# Editing a minibinder against an EthD domain-containing protein

Our target is an EthD domain-containing protein from a Chloroflexota bacterium.

Target sequence: MPGSALLLIRLDVDPAIEDEFNVWYHEEHIPNMLRKVPGFLSGRRYRAVGLTPGSQPNPGQQRYLALYELADAGVVESPTYWATRPSSATASERSKRMYGEFRNFARGVYQRVLSCPDLEPADLSAARYVLQVSVEVDPAVDEEFNDWYNTEHLPLLAAAEGVLRAHRYKVHPAASRLAGDLTTYVALYDMASPEAMISAGWKHGVTTPWTKRIRTFFRRRIFDLYERVYPA

Starting binder sequence: MSEEEEDELIDNILKEIKKLLKEEKELTEKIKELKKKKKENEGDEEKAEEYQKEIKKYQKKIQKVVSIMKALWTALM

Computed backbone of the complex, before any changes:
């Protein structure tokens, strides 16, 4: 059963310590979150496409993205979650040092609105890429925007060749506060390759008459392509 | 713009994105080769610095390619 919420983390790190930081993140940090915090169901981490270790990120795109599937948004309010925080006496000295290395930090807790397919595939090992689409829309069309996304747009894009699963989320403001610049809506597309975004199915999904109408109401629309680095 | 003109524009944008994806992959492989050569020559400071300068040059090229792709995807969607 997929969880009802997502913890989304984006950050940069000083290139001088990037290799050590990544080892800590993958060997200690993610495993600790999954082992110690009930309701952390999965963790995946990604690097921005076209950025190699030691390069500067593009403006507006943090170099690293971490995605944790949560049983629900309440998990980040739990005592076991708070015990993992930088100020906790149980955090290792290595973890305390590495928390101090987070740069350009953004954190969002999101409620899941829809996933296509609805049931989680047994094996997402081929999901080597994720596209994050971050959206704000004119509040006057919020209802139509959600109807379009839920009934037409997400299902069509999820059916495109190379898209393994698509998800959309709405921000949980209370759980996300003090967390940087966030959009109200985020969509995540699990893909085998970025070529999924130039497939005939993808083209169909972005050129419907409804899509052409809806896109005139976007106030923010940001596309960030990431390549998976954990699990390897 | 007519629907036929819009479809042609979209097809041209998709073709350009495809070219940029190929270019990004080739540049990434070039950087991997250069990082390997730099490591193999880490005892020679002058050679290692020359490889690092090349790596930075290709990293800037990749950033430009990715920035263009993002602009094209934004225009498409």
């Amino acid at each position: 059963m997929p969880g009802s919420a997502l913890l989304l983390i984006r950050l940069d790190v000083d290139p001088a310590i990037e290799d050590e930081f990544n080892v800590w993140y993958h060997e200690e940090h993610i495993p600790n979150m999954l082992r110690k915090v009930p309701g952390f169901l999965s963790g995946r981490r990604y690097r921005a496409v076209g950025l190699t270790p030691g390069s500067q990120p593009n403006p507006g795109q943090q170099r690293y993205l971490a995605l944790y599937e949560l049983a629900d948004a309440g998990v980040v309010e739990s005592p076991t979650y708070w015990a993992t925080r930088p100020s906790s006496a149980t955090a290792s000295e290595r973890s305390k040092r590495m928390y101090g290395e987070f740069r350009n930090f953004a954190r969002g807790v999101y409620q899941r609105v829809l996933s296509c397919p609805d049931l989680e595939p047994a094996d997402l090992s081929a999901a080597r890429y994720v596209l994050q689409v971050s959206v704000e829309v004119d509040p006057a069309v919020d209802e139509e925007f959600n109807d379009w996304y839920n009934t037409e747009h997400l299902p069509l894009l999820a059916a495109a060749e190379g898209v393994l699963r698509a998800h959309r989320y709405k921000v949980h403001p209370a759980a996300s506060r003090l967390a940087g610049d966030l959009t109200t809506y985020v969509a995540l597309y699990d893909m085998a390759s970025p070529e999924a975004m130039i497939s005939a199915g993808w083209k169909h999904g972005v050129t419907t008459p409804w899509t052409k109408r809806i896109r005139t109401f976007f106030r923010r629309r940001i596309f960030d392509l990431y390549e998976r680095v954990y699990p390897a | 713009m007519s629907e036929e003109e819009e479809d042609e524009l979209i097809d041209n944008i998709l073709k350009e994105i495809k070219k940029l994806l190929k270019e990004e992959k080739e540049l990434t492989e070039k950087i991997k080769e250069l990082k390997k050569k730099k490591k193999e020559n880490e005892g020679d400071e002058e050679k290692a610095e020359e490889y690092q300068k090349e790596i930075k040059k290709y990293q800037k090229k990749i950033q430009k390619v990715v920035s263009i792709m993002k602009a094209l995807w934004t225009a498409l969607m």

Every structure and outcome that follows is a computational prediction, untested by experiment.

## 1. Positions 3 and 14

We begin with aspartate in place of the binder's Glu3 and phenylalanine in place of its Leu14. Predicted affinity is higher. Position 3 has no lasting contact with the target in either form. Leu14, in the binder's first helix, rests against the target's Ile198 and Lys203, and the larger phenylalanine keeps both while reaching Val206. Nearby, binder Trp73 picks up target Ile198 and Phe223, and binder Asp7 forms a salt bridge with target Lys212. Better filling of a hydrophobic patch is plausible, though this trial alone cannot separate the edits. Both go into our template, the best design so far, on which each new trial builds.

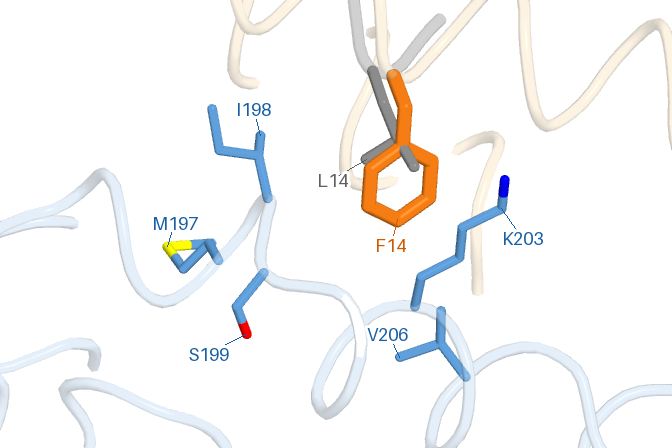
Phenylalanine in place of binder Leu14 near target Ile198, Lys203 and Val206, with the old side chain gray, the new one orange and target residues blue. These views use one predicted model apiece and draw its polar contacts as dashes; some don't hold up in repeat predictions, and the text doesn't count them.

## 2. Position 21

Next comes tyrosine in place of the binder's Leu21. This is predicted to impair binding severely. The leucine, further along the first helix, lies against the target's Pro194, Glu195 and Ile198. With tyrosine, the binder has no reliable placement, so we have no new contacts to read. Perhaps the long, rigid ring fits poorly where a leucine sits comfortably. We keep the template.

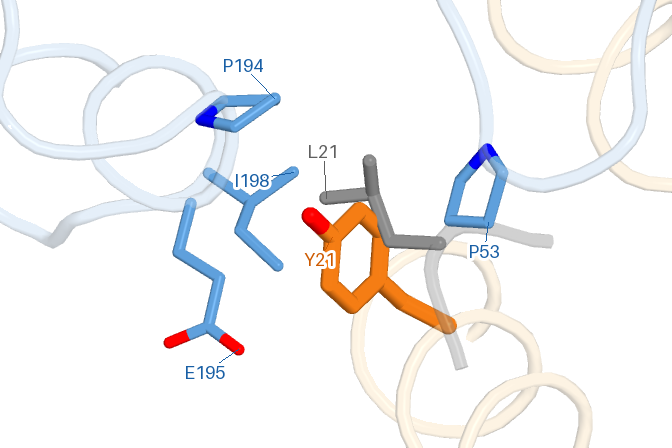
Tyrosine in place of binder Leu21, with target Pro194, Glu195 and Ile198.

## 3. Positions 6 and 59

Now we put glutamine in place of the binder's Glu6 and threonine in place of its Gln59, and the modelled interaction gets weaker. Glu6 lies against the target's Lys212, which the neutral glutamine only grazes. On the second helix, Gln59 brushes the target loop at Thr52 and Pro53, and the shorter threonine loses that touch. Binder Val66 also leaves target Val49 and Gly50. The cost could come from lost charge attraction, lost reach or both. Neither edit stays.

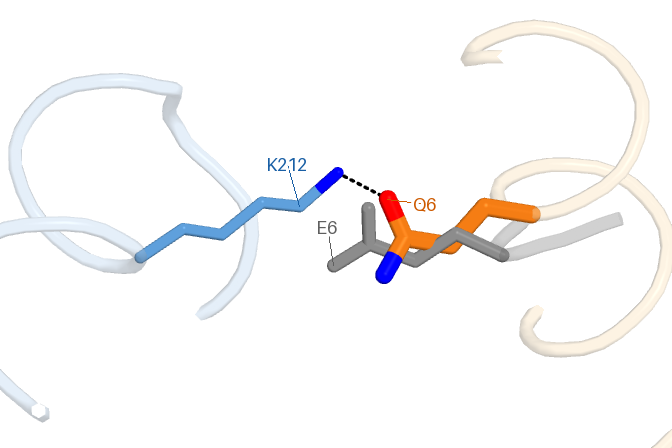
Glutamine in place of binder Glu6, beside target Lys212.

## 4. Positions 14 and 18

Asparagine in place of the binder's Phe14, together with methionine in place of its Lys18, is expected to reduce affinity. Methionine meets the target's Ile198 just as lysine does. Asparagine also keeps Ile198, but gives up target Lys203 and Val206, and binder Asp7 switches its salt bridge from target Lys212 to Lys203. A small polar amide is a poor substitute for a ring on a greasy surface, so position 14 is the natural suspect, although the edits come as a pair. The template stands.

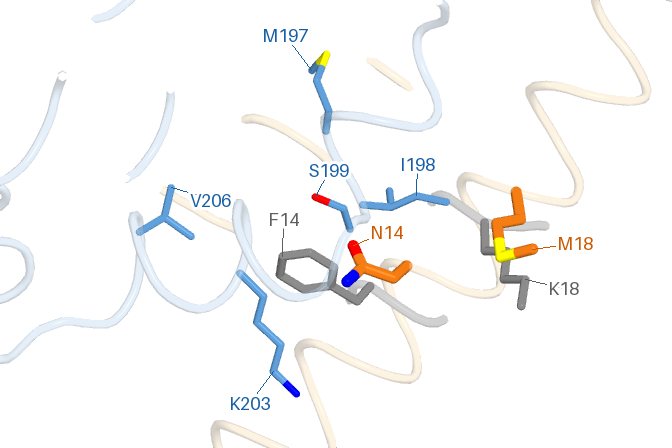
Asparagine and methionine in place of binder Phe14 and Lys18, near target Ile198, Lys203 and Val206.

## 5. Position 73

What about glutamine in place of the binder's Trp73? Predicted affinity is lower. From the second helix, tryptophan spans the target's Met197, Ile198 and Phe223, whereas glutamine retains only Phe223. The backbone hydrogen bond between binder Thr74 and target Arg221 goes too, and a new contact between binder Phe14 and target Trp202 does not make up the difference. This nonpolar surface seems to need a broad side chain to cover it, and we keep the tryptophan.

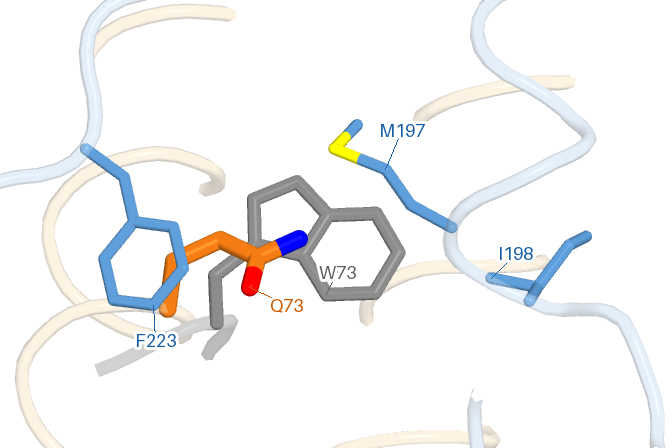
Glutamine in place of binder Trp73, with target Met197, Ile198 and Phe223.

## 6. Position 59

Here we try lysine in place of the binder's Gln59, and the modelled interaction gets much weaker. The glutamine only skims the target's Thr52 and Pro53, yet with lysine the complex has no dependable arrangement. An added positive charge may be unwelcome by this loop, but such light contacts do not explain so large a loss. Gln59 remains.

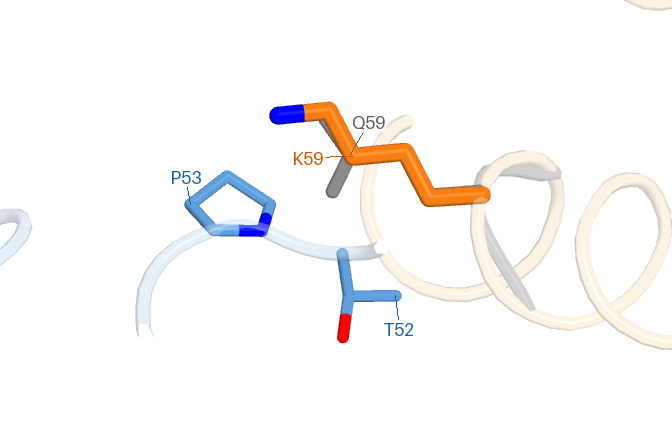
Lysine in place of binder Gln59, overlaid on the template's pose near target Thr52 and Pro53.

## 7. Position 24

With serine in place of the binder's Glu24, predicted affinity is far lower. This first-helix glutamate makes only glancing contact with the target's Val49, and the serine variant cannot be positioned with confidence. Serine is shorter, uncharged and less favorable in a helix. Any of those might matter, and the contacts cannot tell us which. We hold on to Glu24.

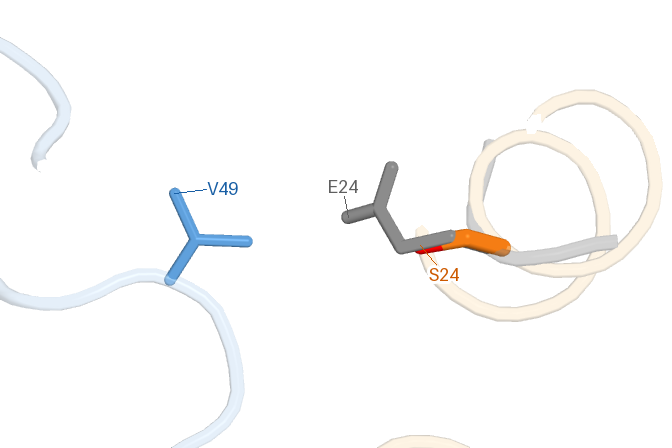
Serine in place of binder Glu24, overlaid on the template's pose beside target Val49.

## 8. Position 14

Now we put leucine in place of the binder's Phe14, restoring the original residue while leaving Asp3 alone. This is predicted to impair binding. Leucine holds the target's Ile198 and Lys203 but falls short of Val206. Binder Trp73 loses target Ile198, and binder Asp7 loses its salt bridge to target Lys212. Notice that this isolates one edit from the first trial: phenylalanine itself helps, probably by covering more of the target helix. It stays in the template.

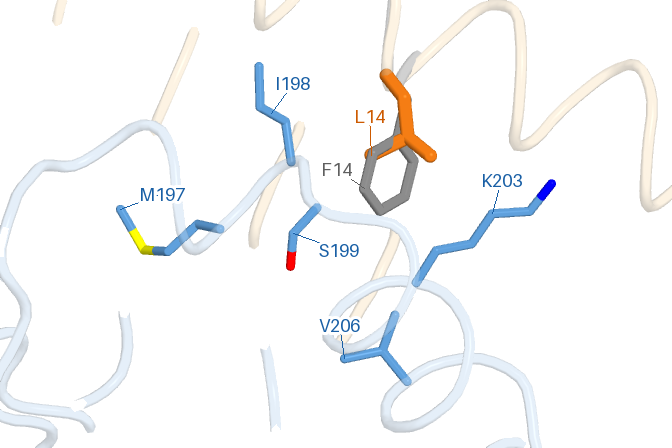
Leucine in place of binder Phe14, with target Ile198, Lys203 and Val206.

## 9. Position 62

We turn to aspartate in place of the binder's Ile62. The modelled interaction gets much stronger. Old and new side chains alike, on the second helix, make only faint contact with the target's Gly50. Binder Glu24 settles against target Val49, while other contacts disappear, including the salt bridge from binder Asp7 to target Lys212. None of this accounts for the size of the gain. Aspartate may suit a partly exposed site better than isoleucine, or help offset the binder's many nearby lysines, but those are guesses. Asp62 joins the template.

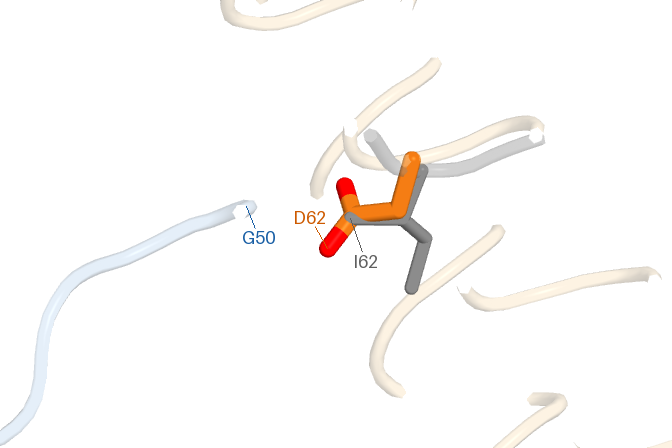
Aspartate in place of binder Ile62, beside target Gly50.

## 10. Positions 10 and 21

Serine in place of the binder's Ile10 and asparagine in place of its Leu21 are together expected to reduce affinity sharply. In the template, Ile10 leans on the target's Thr207, and Leu21 on its Pro194 and Ile198. The variant finds no convincing binding position. Both edits trade nonpolar bulk for a polar group, which probably undermines the first helix's hold, though we cannot apportion the blame. We discard both.

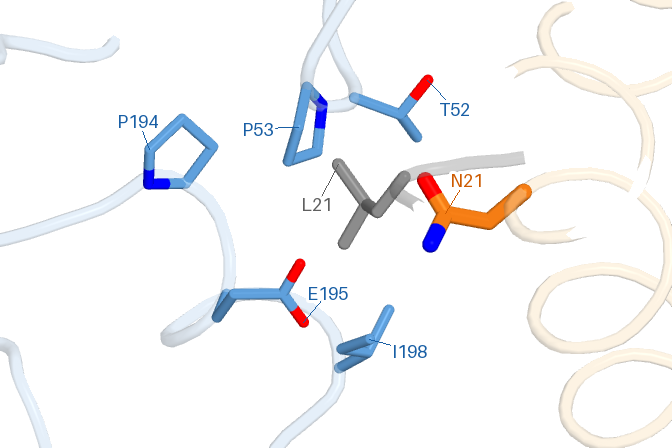
Asparagine in place of binder Leu21, with target Pro194, Glu195 and Ile198.

## 11. Positions 24 and 77

This trial puts lysine in place of the binder's Glu24 and aspartate in place of its Met77. Predicted affinity is much lower. Glu24 normally sits against the target's Val49. Met77, the binder's last residue, nestles against target Val206 and Phe223, with a backbone hydrogen bond to Arg221. The variant's placement is too uncertain to give contacts. A carboxylate among hydrophobic residues is likely costly, but the charge reversal at position 24 could also be responsible. The template is unchanged.

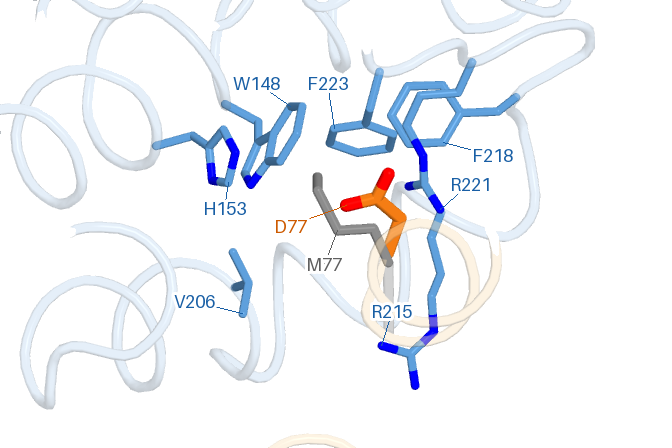
Aspartate in place of binder Met77, overlaid on the template's pose near target Val206, Arg221 and Phe223.

## 12. Positions 24 and 73

Take methionine in place of the binder's Glu24, with lysine in place of its Trp73. The pair is predicted to impair binding greatly, and no trustworthy complex emerges. In this template, Glu24 meets the target's Val49, and Trp73 covers its Met197, Trp202 and Phe223. A flexible, charged lysine is unlikely to replace that aromatic surface. Still, serine at position 24 is damaging by itself, so methionine may contribute here. Neither edit is kept.

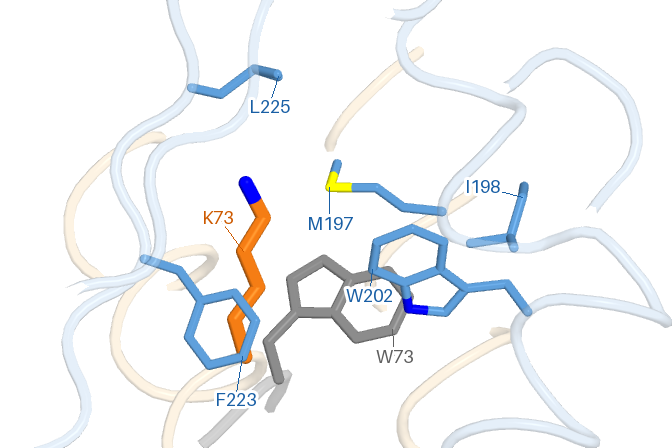
Lysine in place of binder Trp73, with target Met197, Trp202 and Phe223.

## 13. Positions 76 and 77

At the binder's tip, we put isoleucine in place of Leu76 and tyrosine in place of Met77. This is expected to enhance affinity. Position 76 keeps its backbone hydrogen bond to the target's Arg215. Tyrosine gives up methionine's backbone bond to target Arg221, but keeps Val206 and Phe223, adds Met197 and Trp202, and hydrogen-bonds to the backbone of Met197. Binder Trp73 also gains target Leu225, and the salt bridge from binder Asp7 to target Lys212 returns. The ring appears to fill this hydrophobic pocket more fully, though isoleucine may share the credit. We carry both forward.

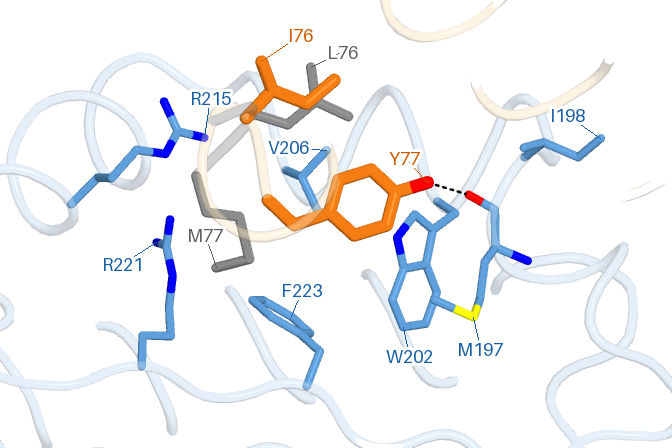
Isoleucine and tyrosine in place of binder Leu76 and Met77, with target Met197, Trp202, Val206, Arg215 and Phe223.

## 14. Position 21

On this template, we try tyrosine in place of the binder's Leu21. The modelled interaction gets far weaker. Tyrosine keeps leucine's partners, the target's Pro194 and Ile198, adds Leu51 and Glu195, and hydrogen-bonds to the Glu195 backbone. Binder Lys25 even gains a salt bridge to that glutamate. But the whole binder shifts, with its Ile17 leaving target Ile198 and its Glu24 leaving target Val49. The ring seems to earn local contacts at the expense of the overall fit. Leucine stays.

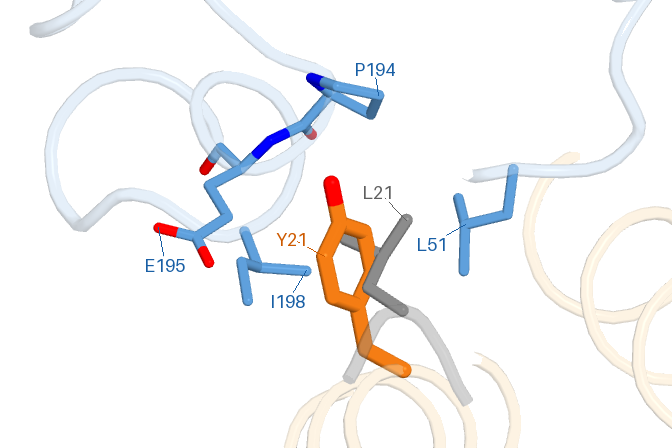
Tyrosine in place of binder Leu21, with target Leu51, Pro194, Glu195 and Ile198.

## 15. Positions 59 and 77

With lysine in place of the binder's Gln59 and methionine in place of its Tyr77, predicted affinity is much lower. Gln59 lies against the target's Thr52. Lysine makes a backbone hydrogen bond there, but binder Gln63 loses its own bond to the Thr52 backbone. Methionine keeps target Trp202 and Phe223 and regains the backbone bond to Arg221, while losing Met197 and Val206. Since lysine alone is harmful in trial 6, we cannot pin this on the missing ring. We keep the template.

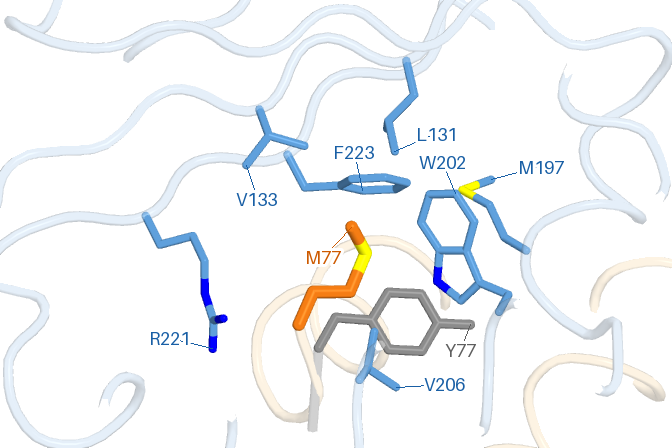
Methionine in place of binder Tyr77, with target Met197, Trp202, Val206, Arg221 and Phe223.

## 16. Positions 24 and 77

Now we pair serine in place of the binder's Glu24 with methionine in place of its Tyr77. This is expected to reduce affinity substantially. Serine loses glutamate's contact with the target's Val49. Methionine bonds through the backbone to target Arg221, but of tyrosine's pocket partners it retains only Phe223. Binder Trp73 slips off that same phenylalanine, and binder Gln63 loses its bond to the target's Thr52 backbone. Both ends of the interface appear to loosen, and serine alone could explain much of the loss. Neither edit is adopted.

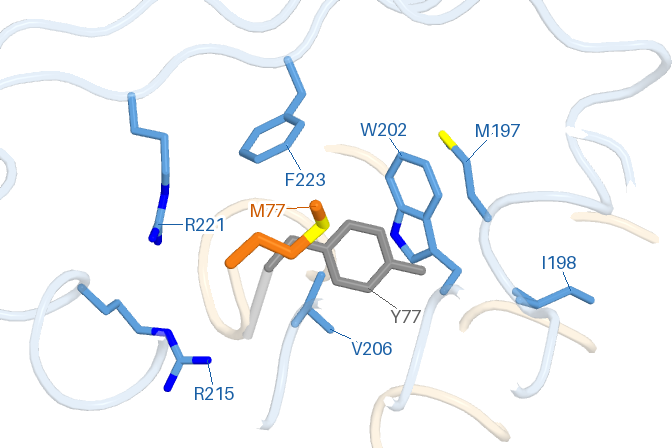
Methionine in place of binder Tyr77, near target Met197, Trp202, Val206, Arg221 and Phe223.

## 17. Positions 32 and 77

Consider arginine in place of the binder's Lys32 and phenylalanine in place of its Tyr77. Predicted affinity is essentially unchanged. Arginine preserves lysine's salt bridge with the target's Glu227. Phenylalanine touches target Met197, Trp202, Val206 and Phe223 as tyrosine does. It lacks the hydrogen bond to Met197, but makes backbone bonds to target Arg215 and Arg221. Binder Glu6 and Asp7 both let go of target Lys212. Unless the edits offset each other, the ring seems to matter more than its hydroxyl. With no gain, the template stays.

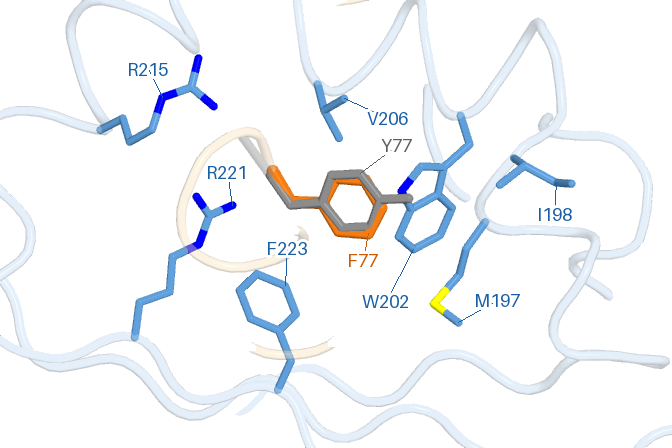
Phenylalanine in place of binder Tyr77, with target Met197, Trp202, Val206 and Phe223.

## What this target wants

The best design is the template from trial 13, carrying Asp3, Phe14, Asp62, Ile76 and Tyr77. Its interface is confidently modelled, and its predicted affinity is far higher than the starting binder's.

Final binder sequence: MSDEEEDELIDNIFKEIKKLLKEEKELTEKIKELKKKKKENEGDEEKAEEYQKEIKKYQKKDQKVVSIMKALWTAIY

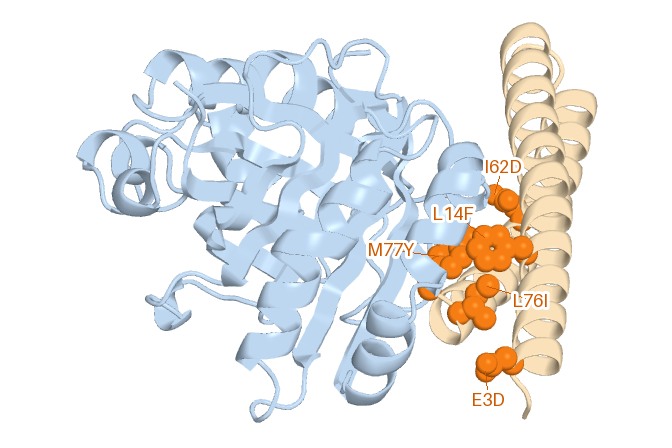
The final complex, with the target pale blue, the binder pale orange and side chains that differ from the start as orange spheres.

So what do the predictions favor? They favor aromatic side chains over the hydrophobic surface formed by the target's Met197, Ile198, Trp202, Val206 and Phe223. That means phenylalanine at binder position 14, tryptophan at 73, and probably tyrosine or phenylalanine at 77. Binder Ile10, Ile17 and Leu21 extend this nonpolar face, and position 21 prefers leucine to the bulkier tyrosine.

Beside the target loop from Val49 to Pro53, they favor glutamate at binder position 24, glutamine at 59 and aspartate at 62, light as those contacts are. Around the edges, the best model pairs binder Asp7, Asp11, Lys32 and Lys70 with target Lys212, Lys203, Glu227 and Asp224, respectively, although the Asp7 bridge appears dispensable.

The predictions argue against polar or charged replacements on the hydrophobic face, against lysine at binder position 59, and against giving up the binder's Glu24. They also disfavor added bulk that wins contacts locally while moving the rest of the binder out of position.